# A nanobody against a bacterial TOBE domain

The surface we are looking at belongs to a bacterial TOBE domain-containing protein. It takes in several strands, a short helix, nearby loops and the start of the chain, and it mixes hydrophobic side chains with charged ones. Our binder is a nanobody that covers it mainly with two loops, CDR2 and CDR3.

Here is the target: MNILKGEIENIKVSGSLSLVHINVLKTRISAIVIDTPKTEPFLKIGNNIDVVFKETEVIIGKGIHHNISMQNKFIGNILSIESRDLLSKLVVNTSVGKITSIITTNAVKQLELEIGTEVTAMVKTNEIMLSE

And here is the starting nanobody: DVQLVESGGGLVQPGGSLRLSCAASGFTLSDYIVGWFRQAPGKEREFIGAIIWVFGSTFYAVSVKGRFTISRDNSKNTLYLQMNSLRPEDTAVYYCAATTDLDFENEGNYLYWGQGTLVTVSS

Every verdict on binding comes from a calculation on a predicted structure, with nothing measured. Numbering runs sequentially along each chain, without an antibody scheme. Mutations are always in the binder, and each design is made from and compared with the best so far, which we call the reference.

## The CDR2 and CDR3 footprint

We begin with p.Val54Trp + p.Phe59Lys. In the starting reference, binder Val54 rests against target Arg84, and binder Phe59 lies on target Met1, Lys54 and Glu55. This design is a poorer predicted binder. It has no reliable bound position, so we can only infer why: tryptophan may be too bulky, or the new lysine may be repelled by target Lys54.

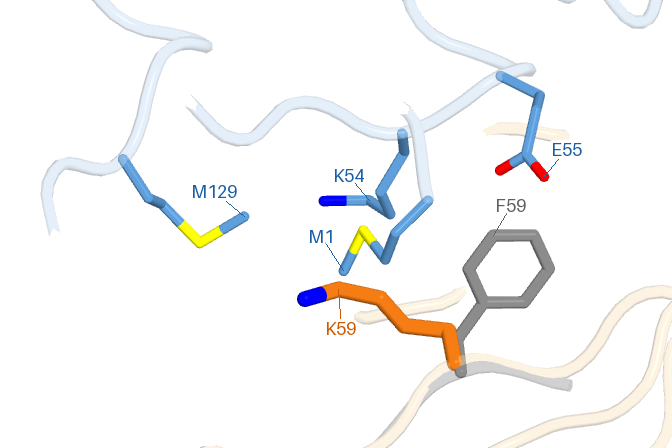
Here p.Phe59Lys is overlaid on the reference pose, with the old side chain gray, the new one orange, and target Met1, Lys54, Glu55 and Met129 blue. Throughout, dashed lines are the polar contacts of just the one model drawn; the description keeps to bonds found in a majority of the models.

Next comes p.Ile52Val + p.Leu111Asp. Binder Ile52 sits against target Ile102, while binder Leu111 has no lasting contact. Predicted binding is about the same, and we keep the reference. The shorter valine only grazes target Leu87 and Ile102, and the aspartate finds no steady partner, so close packing at position 52 appears dispensable.

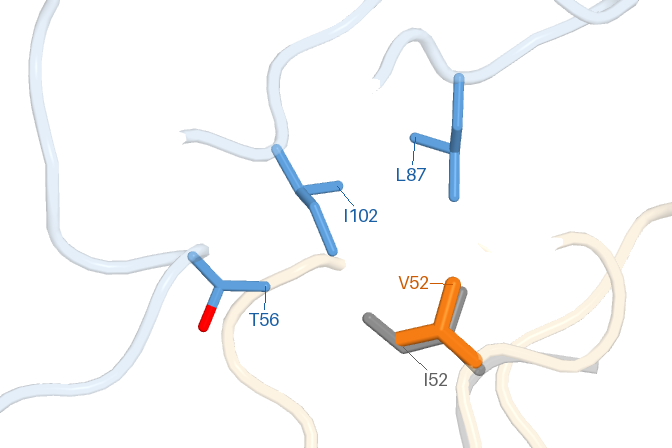
The p.Ile52Val mutation appears beside target Thr56, Leu87 and Ile102.

Over in CDR3, consider p.Leu102His + p.Phe104Val. The leucine touches target Thr56 and Leu87, and the phenylalanine touches target Lys54 and Thr56. The result is a predicted loss, with no trustworthy complex to inspect. Polar histidine may be a poor neighbour for target Leu87, although we cannot separate that from the shrinking of residue 104.

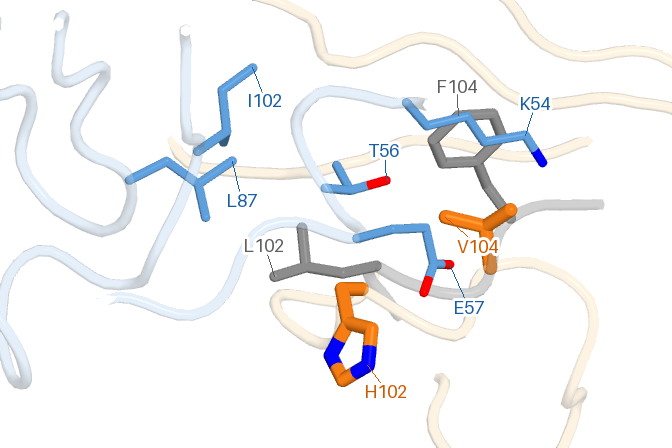
We see p.Leu102His + p.Phe104Val with target Lys54, Thr56, Glu57 and Leu87.

Now take p.Val54Thr + p.Ser57Asn + p.Phe59Lys. The valine meets target Arg84, the serine brushes target Lys89 and Ile102, and the phenylalanine covers target Met1, Lys54 and Glu55. Together these mutations are predicted to diminish binding, and the nanobody's placement becomes uncertain. Lysine at 59 is again a suspect, as is the general loss of hydrophobic surface from CDR2.

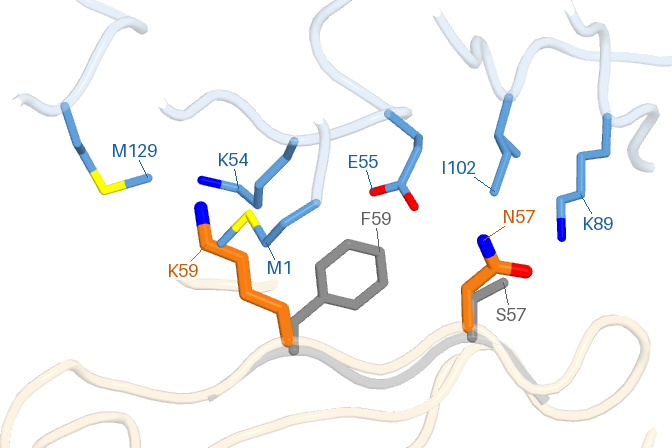
Overlaid on the reference pose, p.Ser57Asn + p.Phe59Lys appear with target Met1, Lys54, Lys89 and Ile102.

What about p.Ile52Val + p.Val54Ile + p.Ser57Thr? The old residues lean on target Ile102, lean on target Arg84 and skim target Lys89 and Ile102, respectively. The prediction is essentially unchanged, so the reference stays. Binder Ile54 still meets target Arg84, and binder Thr57 now sits on target Ile102, but binder Val52 makes only light contact and binder Phe59 loses target Glu55. These small shifts may cancel.

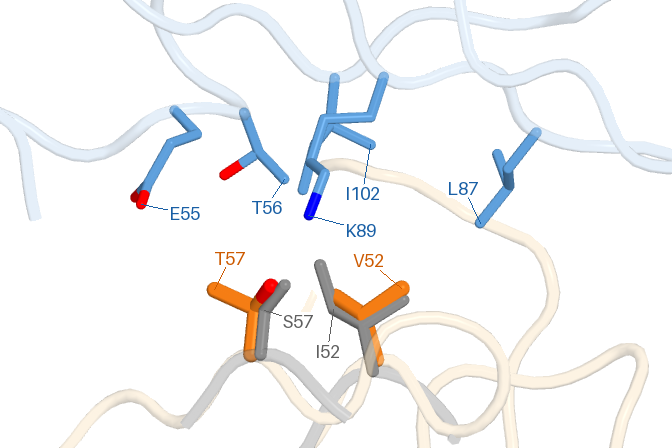
Target Glu55, Leu87, Lys89 and Ile102 are drawn around p.Ile52Val + p.Ser57Thr.

## Around binder positions 55 and 104

The design p.Phe55Tyr + p.Phe104Trp enlarges two rings. Binder Phe55 nestles among target Glu82, Arg84, Leu87, Ser88, Lys89 and Ile102, while binder Phe104 lies on target Lys54 and Thr56. We get a poorer predicted binder, with no convincing docked arrangement. The enclosed site may lack room for tyrosine's hydroxyl, or the tryptophan may crowd the helix.

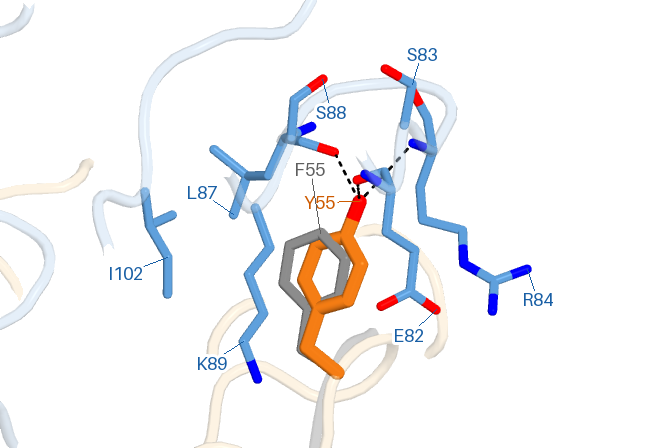
The p.Phe55Tyr mutation is shown among target Glu82, Arg84, Leu87, Lys89 and Ile102.

With p.Phe55Gln + p.Glu105Tyr, we replace that same enclosed ring and a glutamate that forms a salt bridge with target Lys54. This is a predicted loss, and the new contacts cannot be read with confidence. Glutamine offers less nonpolar surface and tyrosine cannot supply the negative charge, so either could be responsible.

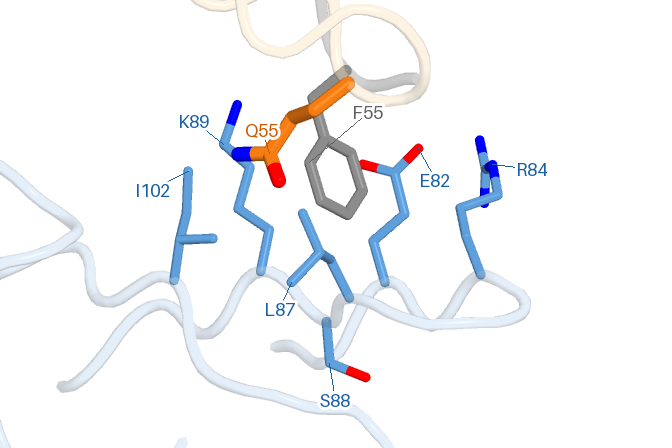
Laid onto the reference pose, p.Phe55Gln appears with target Glu82, Arg84, Leu87 and Lys89.

Then we have p.Ile52Leu + p.Phe104Tyr, where the isoleucine touches target Ile102 and the phenylalanine touches target Lys54 and Thr56. The pair is predicted to diminish binding, leaving no dependable pose. Both mutations are conservative, which suggests that shape matters here: a shifted branch or an added hydroxyl may be enough to spoil the fit.

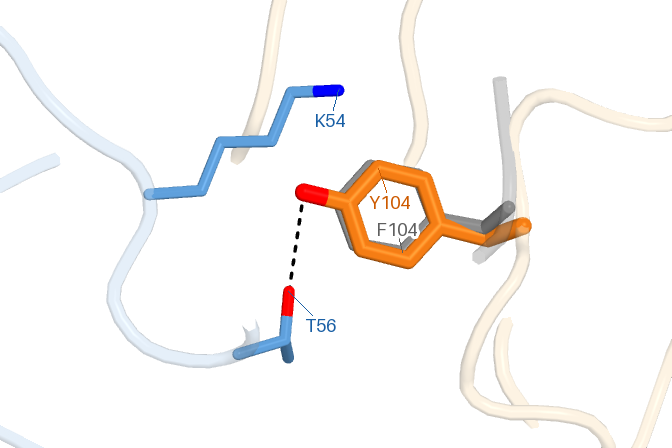
We see p.Phe104Tyr beside target Lys54 and Thr56.

In p.Phe55Trp + p.Leu102Met, the mutations fall on the ring amid target Arg84, Leu87 and Lys89, and on the leucine against target Thr56 and Leu87. This design is a poorer predicted binder, and its position on the target is unresolved. Both new residues are hydrophobic, so that property alone seems insufficient. Tryptophan may simply overfill the site.

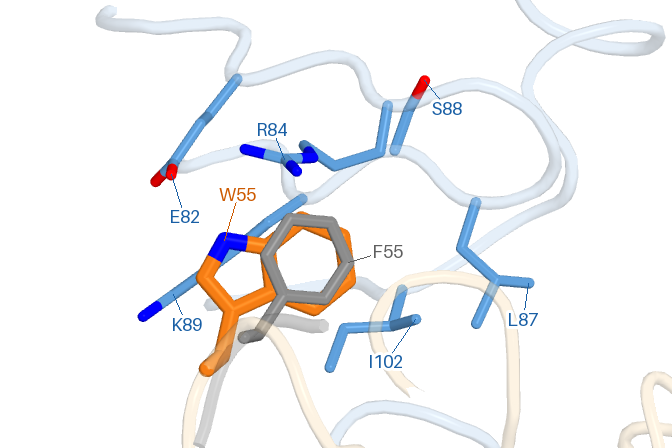
Target Glu82, Arg84, Leu87, Lys89 and Ile102 surround p.Phe55Trp.

Now consider p.Ser57Ile + p.Phe104Ile. The serine only just reaches target Lys89 and Ile102, and the phenylalanine rests on target Lys54 and Thr56. The outcome is a large predicted gain, and this design becomes the reference.

Binder Ile57 settles against target Ile102, while binder Ile104 keeps the contact with target Lys54. Elsewhere, binder Ile33 gains target Leu87, and binder Phe59 trades target Glu55 for Thr56. Replacing a small polar residue with a branched hydrocarbon plausibly covers target Ile102 better. The smaller residue at 104 may also let the loops settle, so neither mutation gets sole credit.

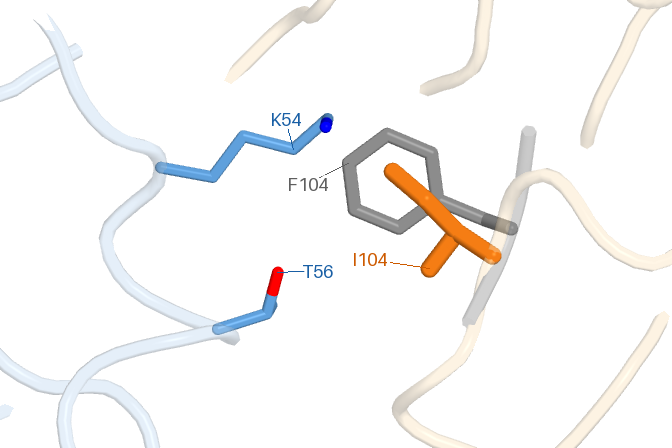
The p.Phe104Ile mutation is drawn with target Lys54 and Thr56.

## CDR2 and the target's amino terminus

Our next design is p.Phe55Lys + p.Ile57Lys. Both old side chains touch target Ile102, and the ring also lies against target Arg84, Lys89 and their neighbours. The predicted loss is large, and no credible complex emerges. Most likely, two positive charges are costly on a hydrophobic patch already bordered by arginine and lysine.

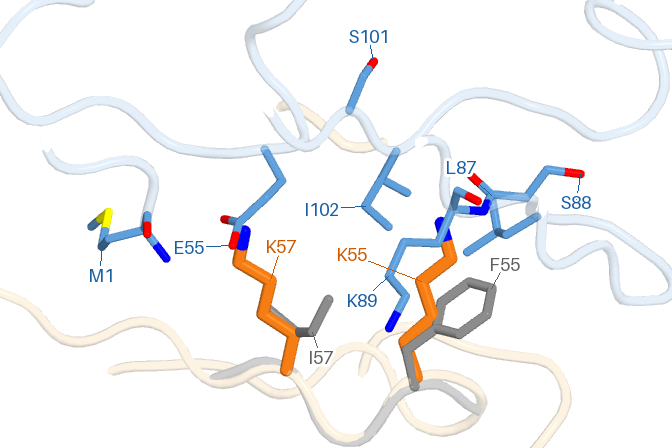
On the reference pose, p.Phe55Lys + p.Ile57Lys are overlaid near target Glu55, Leu87, Lys89 and Ile102.

Turn to p.Phe59Met + p.Thr100Leu + p.Leu111Ile. The phenylalanine now contacts target Met1, Lys54 and Thr56, while the other two residues have no steady partner. This is a better predicted binder, and all three mutations enter the reference.

Binder Met59 keeps the ring's partners, binder Leu100 grazes target Leu86, and binder Ile111 remains unengaged. Binder Ile57 adds contacts with target Glu55 and Lys89, and binder Thr58 forms a backbone-to-backbone hydrogen bond with target Met1. Flexible methionine may let this stretch of CDR2 lie closer, though the other mutations could contribute.

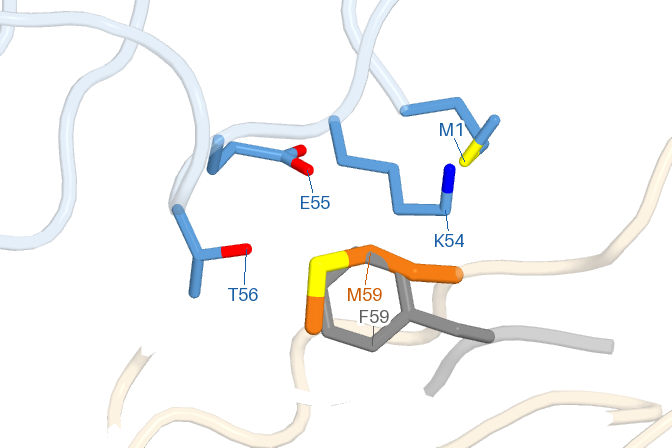
We see p.Phe59Met with target Met1, Lys54, Glu55 and Thr56.

The design p.Ile57Thr + p.Met59Phe alters that same stretch, where the isoleucine meets target Glu55, Lys89 and Ile102 and the methionine meets target Met1, Lys54 and Thr56. It is predicted to diminish binding sharply. Threonine retains only target Ile102, phenylalanine exchanges target Thr56 for Glu55, and the backbone hydrogen bond disappears. Since binder Leu100 and Ile111 are still present, the Ile57 and Met59 pair evidently matters, although we cannot divide the effect between them.

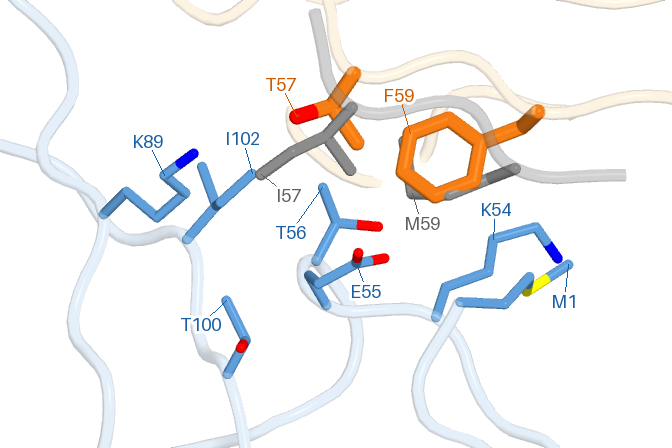
Target Met1, Lys54, Glu55, Thr56, Lys89 and Ile102 accompany p.Ile57Thr + p.Met59Phe.

## Binder position 52 and its neighbours

Take p.Leu29Phe + p.Ile52Val. The leucine, in CDR1, makes no persistent contact, and the isoleucine rests on target Ile102. These mutations are predicted to boost binding, and we carry both into the reference. Binder Phe29 has no steady partner either, and binder Val52 merely brushes target Leu87 and Ile102, so the contacts do not explain the gain. Earlier designs containing this valine were neutral, which hints at an indirect effect of Phe29, but no design tests it alone.

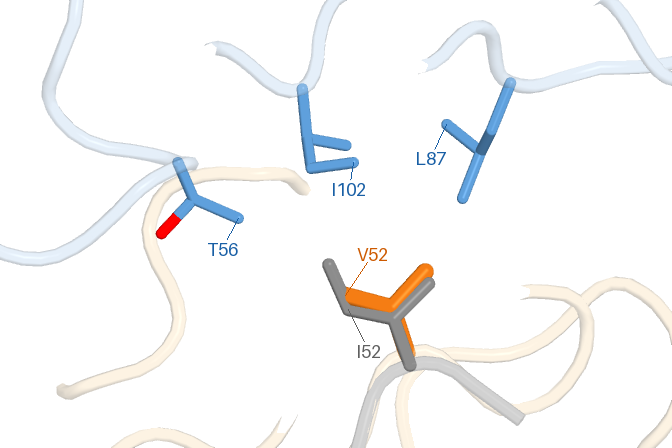
Here p.Ile52Val is shown with target Thr56, Leu87 and Ile102.

Next is p.Val52Ser + p.Val54Arg + p.Ile104Gln. Binder Val52 skims target Leu87 and Ile102, binder Val54 lies against target Arg84, and binder Ile104 now lightly touches target Lys54 and Thr56. This is a far poorer predicted binder that cannot be placed reliably. Three hydrophobic side chains are gone, and the new arginine may be repelled by target Arg84.

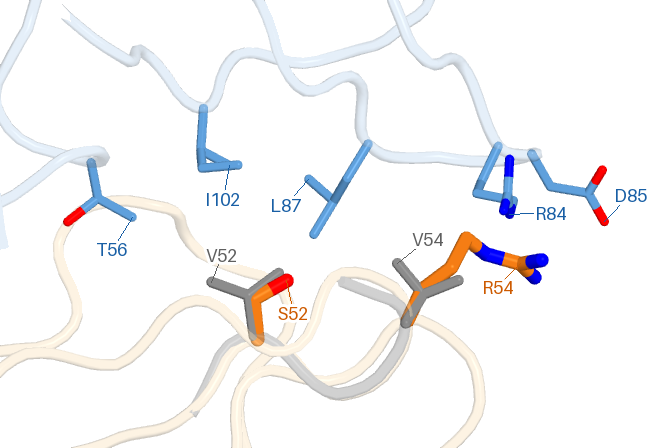
Superposed on the reference pose, p.Val52Ser + p.Val54Arg appear with target Arg84, Asp85, Leu87 and Ile102.

With p.Phe55Asp + p.Thr58Ile, we change the ring that sits among target Glu82, Leu87, Ile102 and their neighbours, along with the residue whose backbone bonds to target Met1. A large predicted loss follows, with no well-defined binding mode. Aspartate would bring a partly buried negative charge near target Glu82, which seems the likelier cause, though isoleucine could also disturb the local backbone.

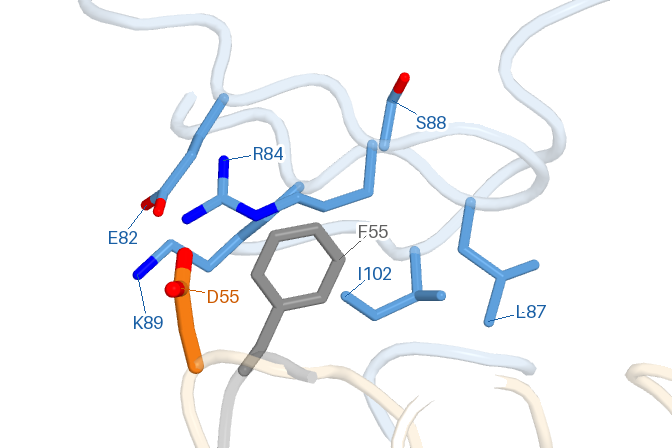
The p.Phe55Asp mutation is laid onto the reference pose among target Glu82, Arg84, Leu87 and Lys89.

What happens with p.Val52Lys + p.Phe55Tyr? The valine grazes target Leu87 and Ile102, both of which also line the phenylalanine's site. The pair is predicted to diminish binding greatly, and the bound geometry is uncertain. Lysine probably suits those hydrocarbon neighbours badly. Tyrosine at 55 has now appeared in two losses, though never by itself.

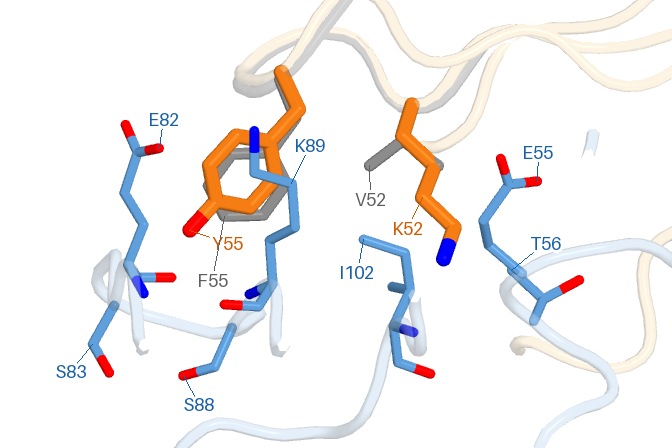
We see p.Val52Lys + p.Phe55Tyr with target Glu55, Thr56, Glu82, Lys89 and Ile102.

Consider also p.Val52Leu + p.Ile57His. The valine lightly contacts target Leu87 and Ile102, and the isoleucine lies across target Glu55, Lys89 and Ile102. The design is a much poorer predicted binder, without a settled pose, and the reference stands. Leucine may fit awkwardly at 52, as suspected earlier, and histidine's polar ring may fail to reproduce isoleucine's packing.

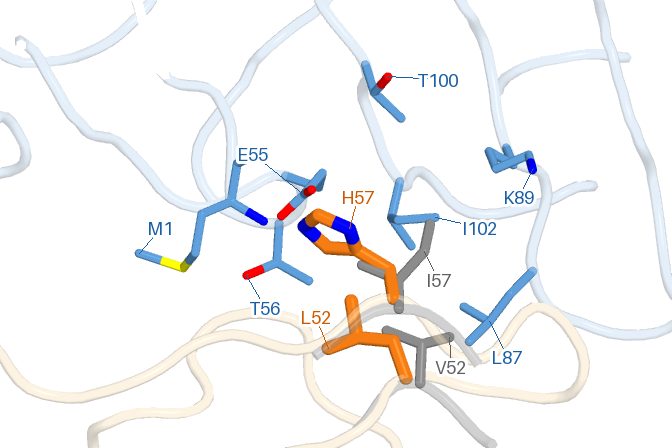
Target Glu55, Leu87, Lys89 and Ile102 are drawn around p.Val52Leu + p.Ile57His.

## The whole interface

The best design overall carries p.Leu29Phe + p.Ile52Val + p.Ser57Ile + p.Phe59Met + p.Thr100Leu + p.Phe104Ile + p.Leu111Ile. It is a far better predicted binder than the starting nanobody, and its interface is modelled with confidence.

Its sequence is: DVQLVESGGGLVQPGGSLRLSCAASGFTFSDYIVGWFRQAPGKEREFIGAIVWVFGITMYAVSVKGRFTISRDNSKNTLYLQMNSLRPEDTAVYYCAATLDLDIENEGNYIYWGQGTLVTVSS

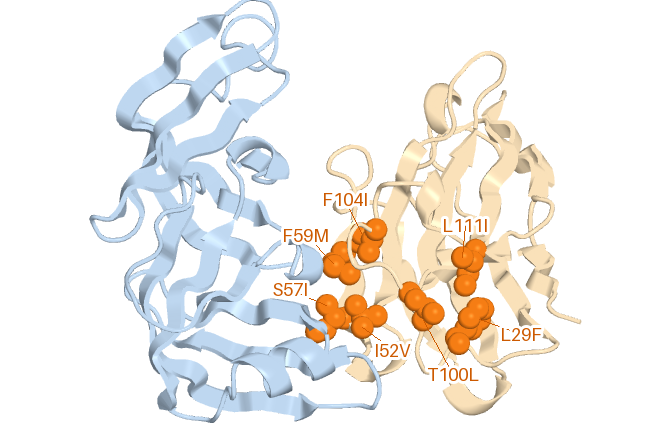
The final complex shows the target in pale blue and the binder in pale orange, with side chains that differ from the start as orange spheres.

So what does this target want? Because mutations always come in groups here, each preference is an inference. The predictions favor a hydrophobic CDR2 of a particular shape: phenylalanine at 55 among target Glu82, Arg84, Leu87, Ser88, Lys89 and Ile102, isoleucine at 57 over target Ile102, and methionine at 59, beside the backbone bond from binder Thr58 to target Met1. Valine or isoleucine serves at binder positions 52 and 54.

Around that core, the favored design has isoleucine at 104, keeps leucine at 102, now against target Ile103, and retains the salt bridge from binder Glu105 to target Lys54. Binder Asp31 and Ile33 cover target Leu86 and Leu87, while framework Val62 touches target Met129 and framework Lys65 hydrogen-bonds to target Ser131.

The predictions discourage charged or strongly polar replacements for the hydrophobic CDR2 residues, larger rings at 55 and 104, and leucine at 52. For all the charges on this surface, they mostly favor nonpolar side chains sized to fit it.